Mutating a minibinder against a bacterial phosphotyrosine phosphatase domain

The target is a bacterial protein containing a phosphotyrosine protein phosphatase I domain. Its site combines an aspartate-rich loop with neighboring helices that offer both charged and hydrophobic side chains.

Target sequence: MNLMLNGLTNSKDTFSIQSRWFSQGGYFPPFLIFMNALFICSRNQWRSPTAETVFRRYPNVQARSAGTSPNARHTVSINDIAWADKIFVMEQKHKSRLQAQFPRALQYKEMIVLDIPDDYRYMDEELIEILKESVEPYLSR

Starting binder: NPPTAEDEEMLRQIKERMSLLSALRGNNADGEGPPAEDPNSPLGRYRKQLRKEFAYYHKLYVAFKLRMAAQ

This is the structural model for those sequences.
Amino acid sequence: MNLMLNGLTNSKDTFSIQSRWFSQGGYFPPFLIFMNALFICSRNQWRSPTAETVFRRYPNVQARSAGTSPNARHTVSINDIAWADKIFVMEQKHKSRLQAQFPRALQYKEMIVLDIPDDYRYMDEELIEILKESVEPYLSR
Amino acid sequence: NPPTAEDEEMLRQIKERMSLLSALRGNNADGEGPPAEDPNSPLGRYRKQLRKEFAYYHKLYVAFKLRMAAQ
């Protein structure tokens, strides 16, 4: 059974199934790779919720967002990290905060620093364009 | 091949320009975002232009980083 085509949201089961089915690839692949993408900023109010909203509209992308601050709208949890296939942080300081708090959970996680400053409100047009250009290259793997 | 010293210097210069453009917009408290602004005011138009210029350099930065990673 090809569970990847049924829109599964459990990244752990999806990852295991994807690995096995990709080894069988053909001339024209019959499936798309599912990606659990976690977007991180400090307070989870502007930049990371914008990324979540934008990328959850992409086929085969599941998106969550969280913040590094205990005062964030949703503070990042170990479950969010375990769920993620890739973690996109807005600034280097967010990466450093996550690594300090979750060193073992992040040991084998790909973490991408986008270098997007805290200059944008939710769904700002320029922010959306920067996010698409910065993130899309990592979604096609 | 690892990045050359010239490649690393170019990335540093692009990042420095991005940092300058952010500083010209003003400092925000961590996670507070930009202050509310009237986008049609002179200050709002100025800040919007700075964000557009930042986006240009950010696209260069992303493209350059991806090209270097492919080596």

The 71-residue binder meets the site with two helices and their connecting loop. Every structure and binding effect here comes from calculation, not experiment. Each round mutates the template, the best design so far. Mutations are always in the binder, and residues numbered above 71 always belong to the target.

Round 1 makes Y61Q in the second helix, where Tyr61 hydrogen-bonds to and lies against target Asp115. The mutation is predicted to be neutral. Glutamine only grazes Asp115, so the tyrosine's contacts seem dispensable here. The template stays.

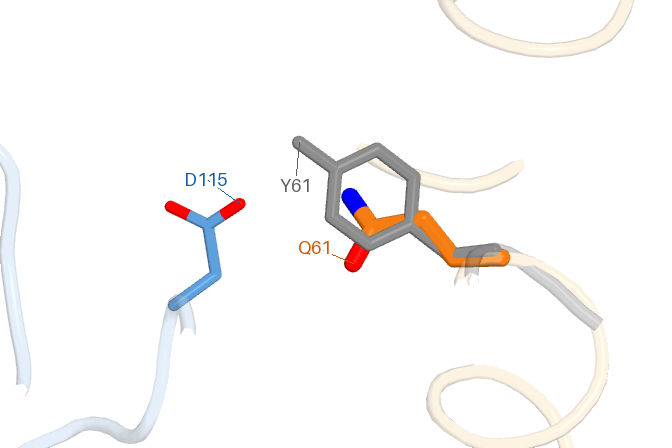
Y61Q beside target Asp115, with the old side chain gray, the new one orange and target residues blue. Here and below, any dashes link polar atoms that lie close in one sampled model; the text follows the consensus of the predictions, so the two can differ.

Round 2 combines D30E+P35S+K52L+K65R. Loop residue Asp30 hydrogen-bonds to target Ser42 and pairs with Lys93 and Arg97, while the other three only brush the target. The set is computed to be strongly unfavorable. Glu30 keeps those partners and Leu52 meets Glu126, but binder Pro34 loses its backbone bond to Arg121 and Phe54 leaves Ile130. These indirect losses may explain the drop.

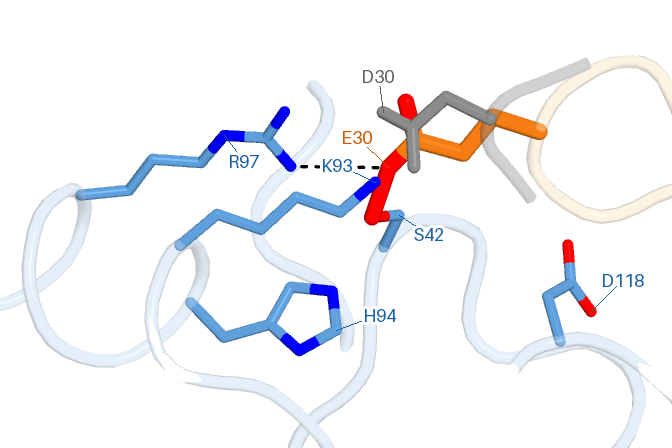
D30E among target Ser42, Lys93, His94, Arg97 and Asp118.

Round 3 tries R25S in the first helix, where Arg25 rests on target Asp119 in a salt bridge. This is predicted to be beneficial and becomes the template. Serine hardly reaches Asp119, but binder Gly31 gains a backbone bond to target Arg43, Lys48 pairs with Glu125, and Arg51 settles against Glu126. Removing a long side chain may let the binder seat better.

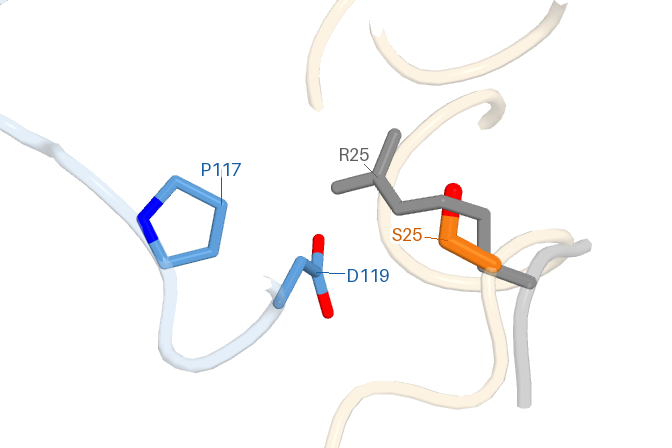
R25S near target Pro117 and Asp119.

Round 4 introduces E32K+G33E+R51H+F54W. The backbones of Glu32 and Gly33 bond to target Asp118, Arg51 pairs with Asp124 and touches Tyr120 and Glu126, and Phe54 covers Pro117 and Ile130. The combination is predicted to be severely deleterious. No reliable binding pose emerges, so the cause is uncertain, though Glu33 would put negative charge near Asp118.

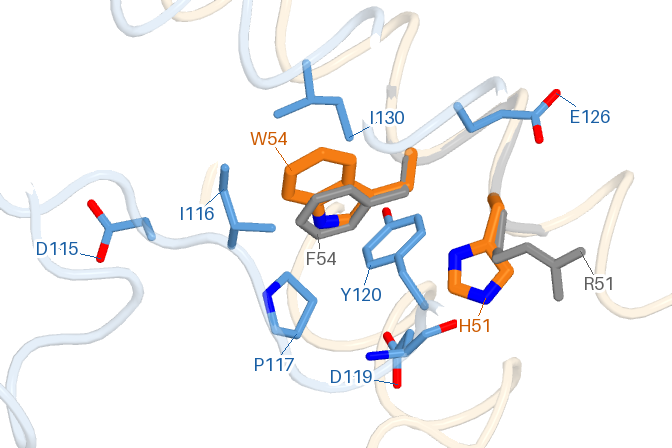
F54W and R51H overlaid on the template's pose, near target Pro117, Tyr120, Glu126 and Ile130.

Round 5 applies S22K+G31N+H58N+K59R. Ser22 contacts target Pro117 and Asp119, and Gly31 bonds to target Arg43 and Asp118. His58 bonds to the backbone of Leu114 and Asp115 while touching Ile130, and Lys59 leans on Glu133. The result is computed to be highly unfavorable, again without a trustworthy pose. Shortening His58 could break its backbone bonds, but no mutation is isolated.

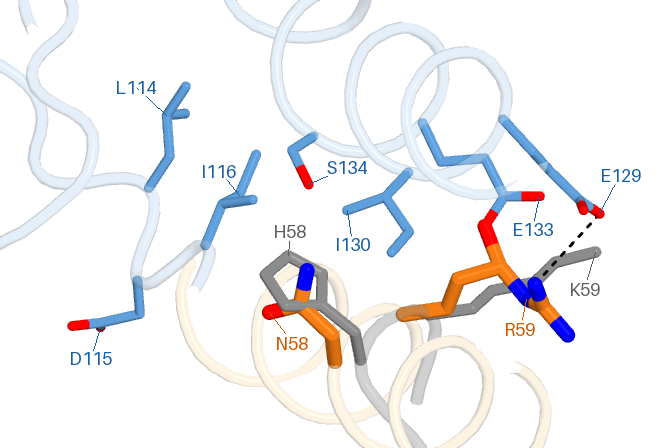
H58N and K59R near target Leu114, Asp115, Ile130 and Glu133.

Round 6 makes N27F in the loop, where Asn27 bonds to the backbone of target Asp118 and touches Asp119. It is predicted to be strongly deleterious. Phenylalanine finds no stable contact, the binder shifts, and Lys48 loses its salt bridges to Glu125 and Glu126. A nonpolar ring probably suits this acidic spot poorly.

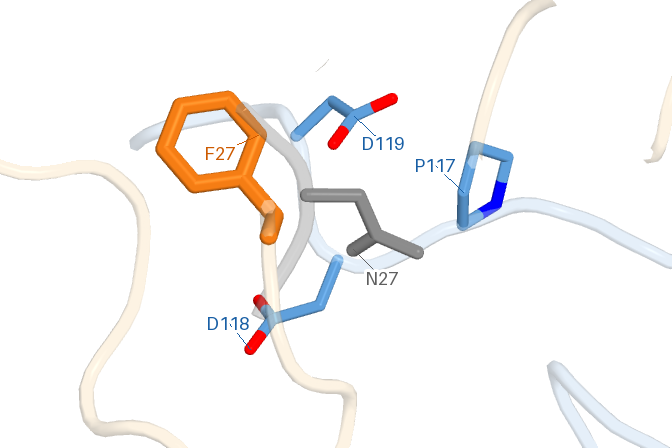
N27F near target Pro117, Asp118 and Asp119.

Round 7 changes the same asparagine, with its Asp118 and Asp119 contacts, through N27R. The predicted effect is neutral, and the template stands. Arginine forms a salt bridge with Asp119, perhaps offsetting the lost hydrogen bond. The position appears to accept a large side chain if it is polar.

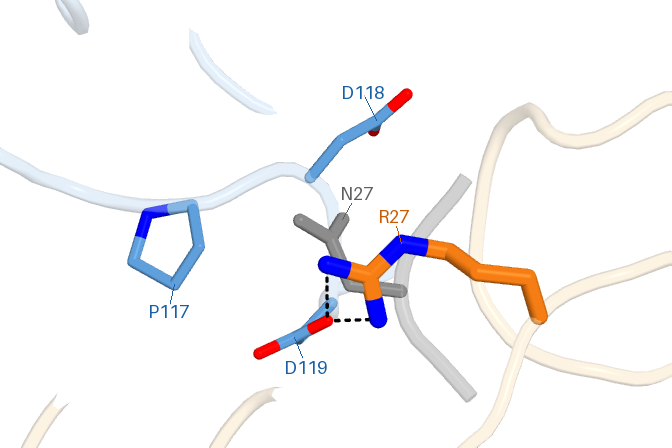
N27R near target Pro117, Asp118 and Asp119, with the old binder overlaid on the new pose.

Round 8 tests K48R in the second helix, where Lys48 pairs with target Glu125 and Glu126. The swap is computed to be unfavorable. Arginine holds neither partner, and Arg51 also leaves Glu126. The charge is unchanged, so side-chain shape probably matters.

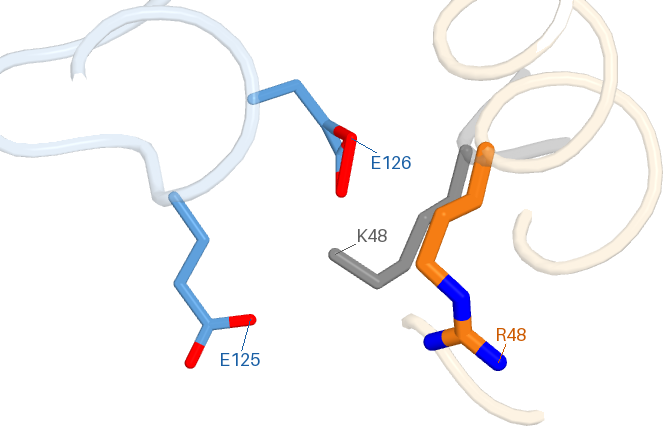
K48R beside target Glu125 and Glu126.

Round 9 brings A29M+A55L+V62I+L66I. Ala29 has no lasting contact, Ala55 sits on target Ile130, Val62 on Ser134, and Leu66 on Pro137 and Tyr138. Together they are predicted to be very deleterious. Leu55 adds contact with Glu126, but Ile66 misses Tyr138, and binder Ser22 loses Pro117 and Asp119. Extra bulk on a close-fitting helix face may displace the binder.

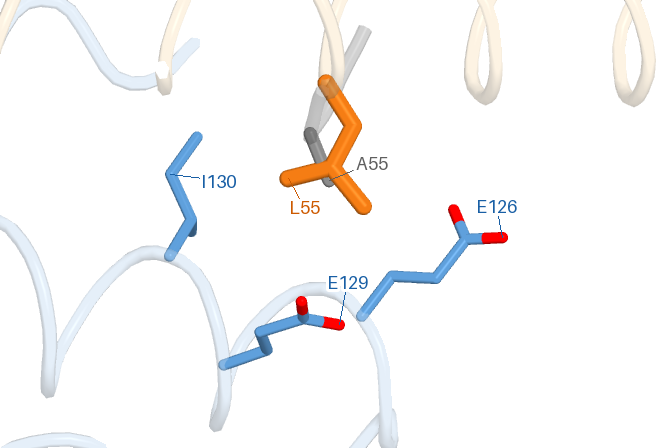
A55L near target Glu126, Glu129 and Ile130.

Round 10 pairs Q13H+M18K in the first helix. Gln13 makes no steady contact, and Met18 skims target Asp115. The pair is predicted to be beneficial and is carried forward. His13 stays off the target, while Lys18 forms a salt bridge with Asp115 and lies against Pro117. Binder Leu21, Arg47 and Arg51 also engage Asp119, as Ser22 lets go. Lysine's charge match is the likelier cause, though it is not tested alone.

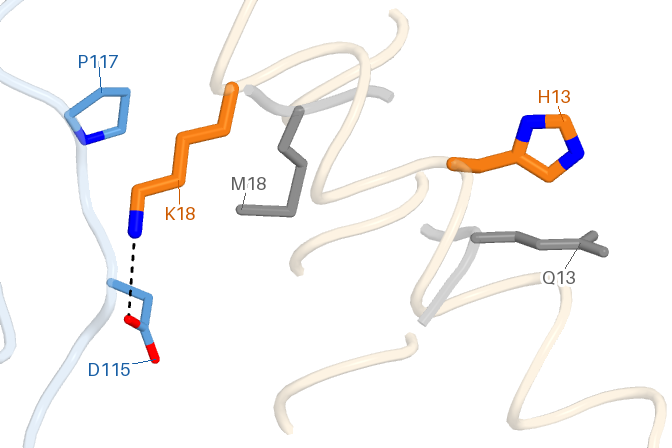
M18K and Q13H with target Asp115 and Pro117, the old binder overlaid on the new pose.

Round 11 makes P34A+P35A. Pro34 nestles against target Asp119, Tyr120 and Arg121 and bonds to Arg121 through its backbone, while Pro35 grazes Arg121. The change is computed to be unfavorable. Ala34 retains only Asp119, and binder Asp30 and Gly31 lose bonds to target Ser42 and Asp118, respectively. Proline's rigidity plausibly holds the loop in shape.

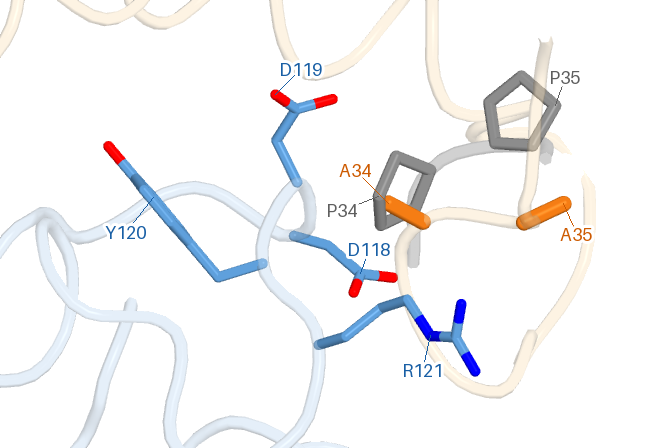
P34A and P35A near target Asp118, Asp119, Tyr120 and Arg121.

Round 12 combines A36L+R51V. Ala36 brushes target Arg121, and Arg51 engages Asp119, Tyr120, Asp124 and Glu126. This is predicted to be strongly deleterious. Leu36 rests on Arg121, but Val51 keeps only Tyr120, and binder Asp30 loses its polar partners. Valine's lack of reach and charge is the likelier problem.

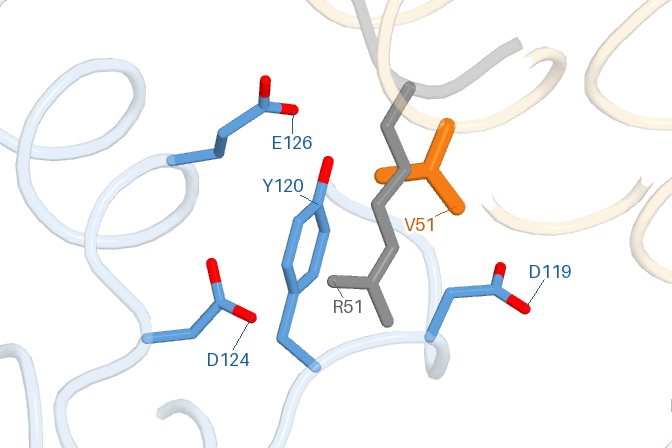
R51V near target Asp119, Tyr120, Asp124 and Glu126.

Round 13 tries A36D, at the loop alanine that brushes target Arg121. It is predicted to be neutral and is not kept. Aspartate does form a salt bridge with Arg121, but such pairs often gain little when water competes for both charges.

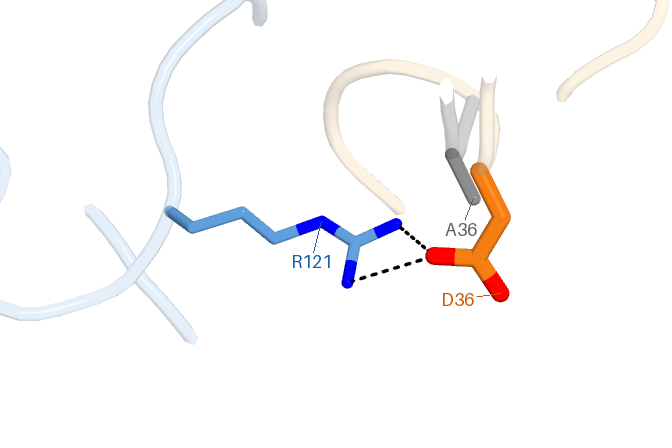
A36D beside target Arg121.

Round 14 introduces E8I+I14F+A36D+L60R. Of the old residues, only Ala36 reaches the target, lightly at Arg121. The set is computed to be favorable and becomes the template. Asp36 again pairs with Arg121, Phe14 grazes Asp115, and binder Leu21 moves from Asp119 to Pro117. Ile8 and Arg60 stay off the target. Since A36D alone is neutral, the other mutations probably contribute, but the contacts do not clearly show how.

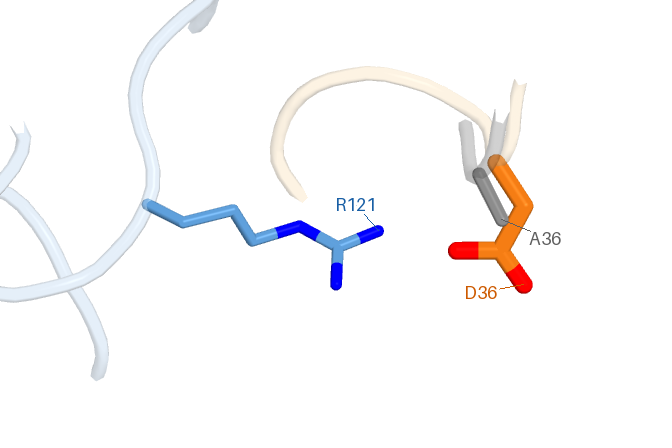
A36D with target Arg121 in the combined variant.

Round 15 applies G31K+R47K+R51K+K59R. Gly31 bonds to target Asp118, Arg47 pairs with Asp119, Arg51 pairs with Asp119 and Asp124, and Lys59 touches Glu133. The prediction is deleterious. Arg59 gains a salt bridge to Glu133, but Lys31 loses the backbone bond, and neither Lys47 nor Lys51 pairs with Asp119. Glycine's backbone freedom and arginine's broad charged tip may both matter.

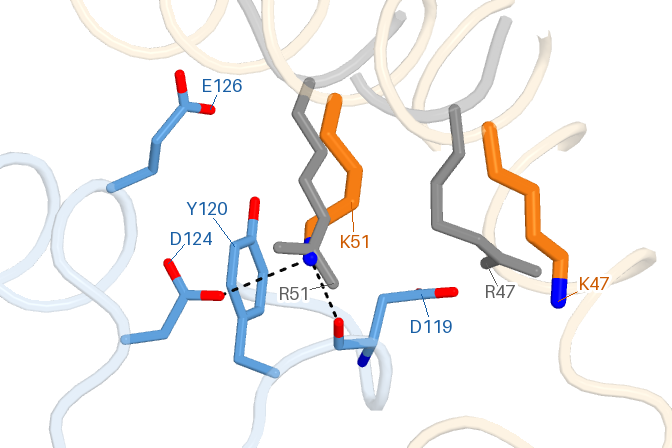
R51K and R47K near target Asp119, Tyr120, Asp124 and Glu126.

Round 16 makes A63E at a second-helix position with no stable target contact. The mutation is predicted to be neutral, leaving the template unchanged. Glutamate finds no partner either, which likely explains the indifference.

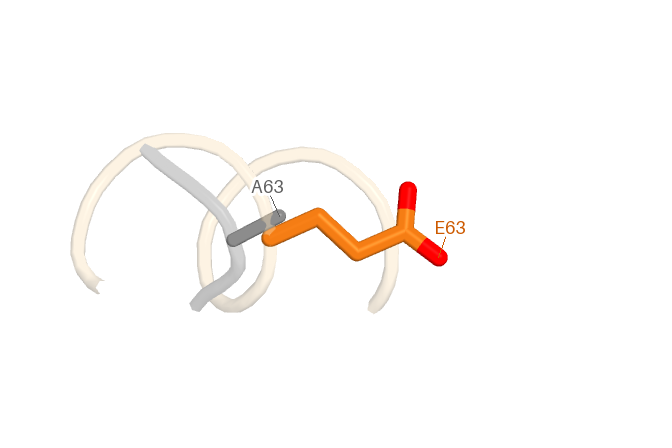
A63E, with no target residue near enough to draw.

Round 17 pairs F54V+K65P. Phe54 spans target Pro117 and Ile130, and Lys65 bonds to the backbone of Val113. The pair is computed to be very unfavorable. Val54 misses Ile130, Pro65 loses the bond, and binder Tyr61 no longer bonds to Asp115. Both reduced packing and a proline-distorted helix are plausible causes.

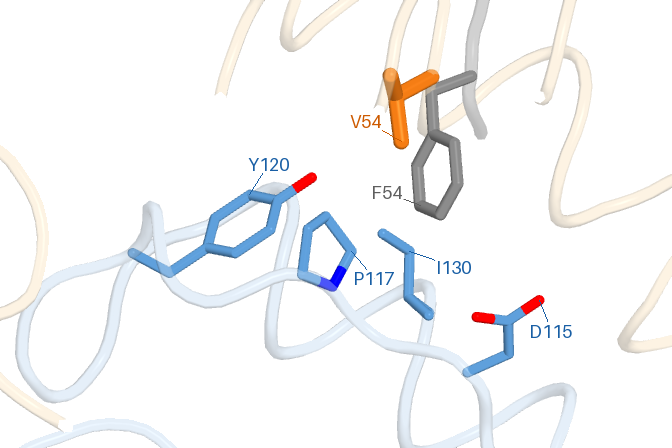
F54V near target Asp115, Pro117, Tyr120 and Ile130.

Round 18 tests P35Y+F54M, replacing the proline that grazes target Arg121 and the ring spanning Pro117 and Ile130. It is predicted to be strongly deleterious. Met54 keeps only Pro117, Tyr35 finds no steady partner, and the loop loses backbone bonds to Asp118 and the salt bridge to Arg121. Either a looser loop or thinner packing could be responsible.

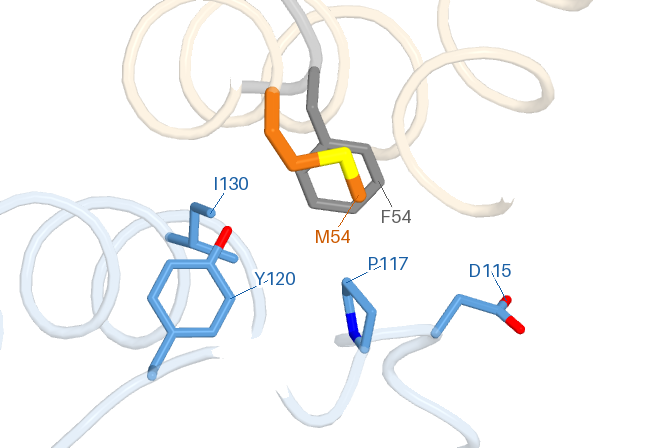
F54M near target Asp115, Pro117, Tyr120 and Ile130.

The best design is the template from round 14, carrying E8I+Q13H+I14F+M18K+R25S+A36D+L60R. It is predicted to bind far better than the start, with a confidently modelled interface.

Final binder: NPPTAEDIEMLRHFKERKSLLSALSGNNADGEGPPDEDPNSPLGRYRKQLRKEFAYYHKRYVAFKLRMAAQ

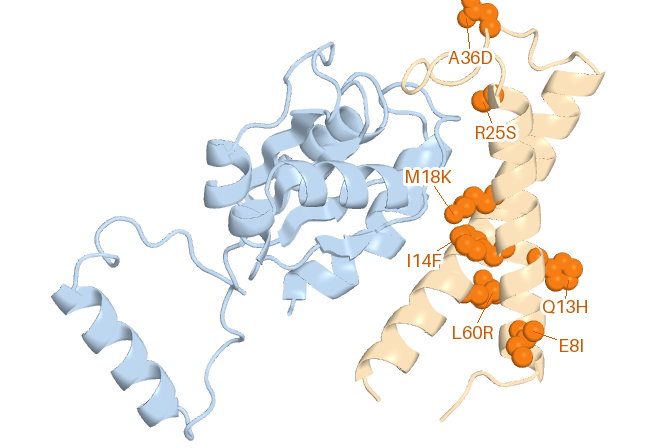
The final complex, with the target pale blue, the binder pale orange and mutated side chains as orange spheres.

The predictions favor positive side chains placed precisely against the target's acids: binder Lys18 at Asp115, Arg47 and Arg51 around Asp119 and Asp124, and lysine at 48 near Glu125 and Glu126. Position 25 does better with serine than arginine, and position 27 with a polar residue than phenylalanine. In the loop, they favor Asp30 facing target Ser42, Lys93 and Arg97, Gly31 through Gly33 offering backbone bonds to Asp118, and prolines at 34 and 35. Along the second helix, they favor Phe54 across Pro117 and Ile130, small Ala55, His58 at the Leu114 backbone, and Val62 and Leu66 against Ser134, Pro137 and Tyr138. Most of these preferences rest on grouped mutations and remain tentative. The models argue against replacing the loop's glycines and prolines, crowding the helix face, treating lysine and arginine as interchangeable, or assuming that every added salt bridge helps.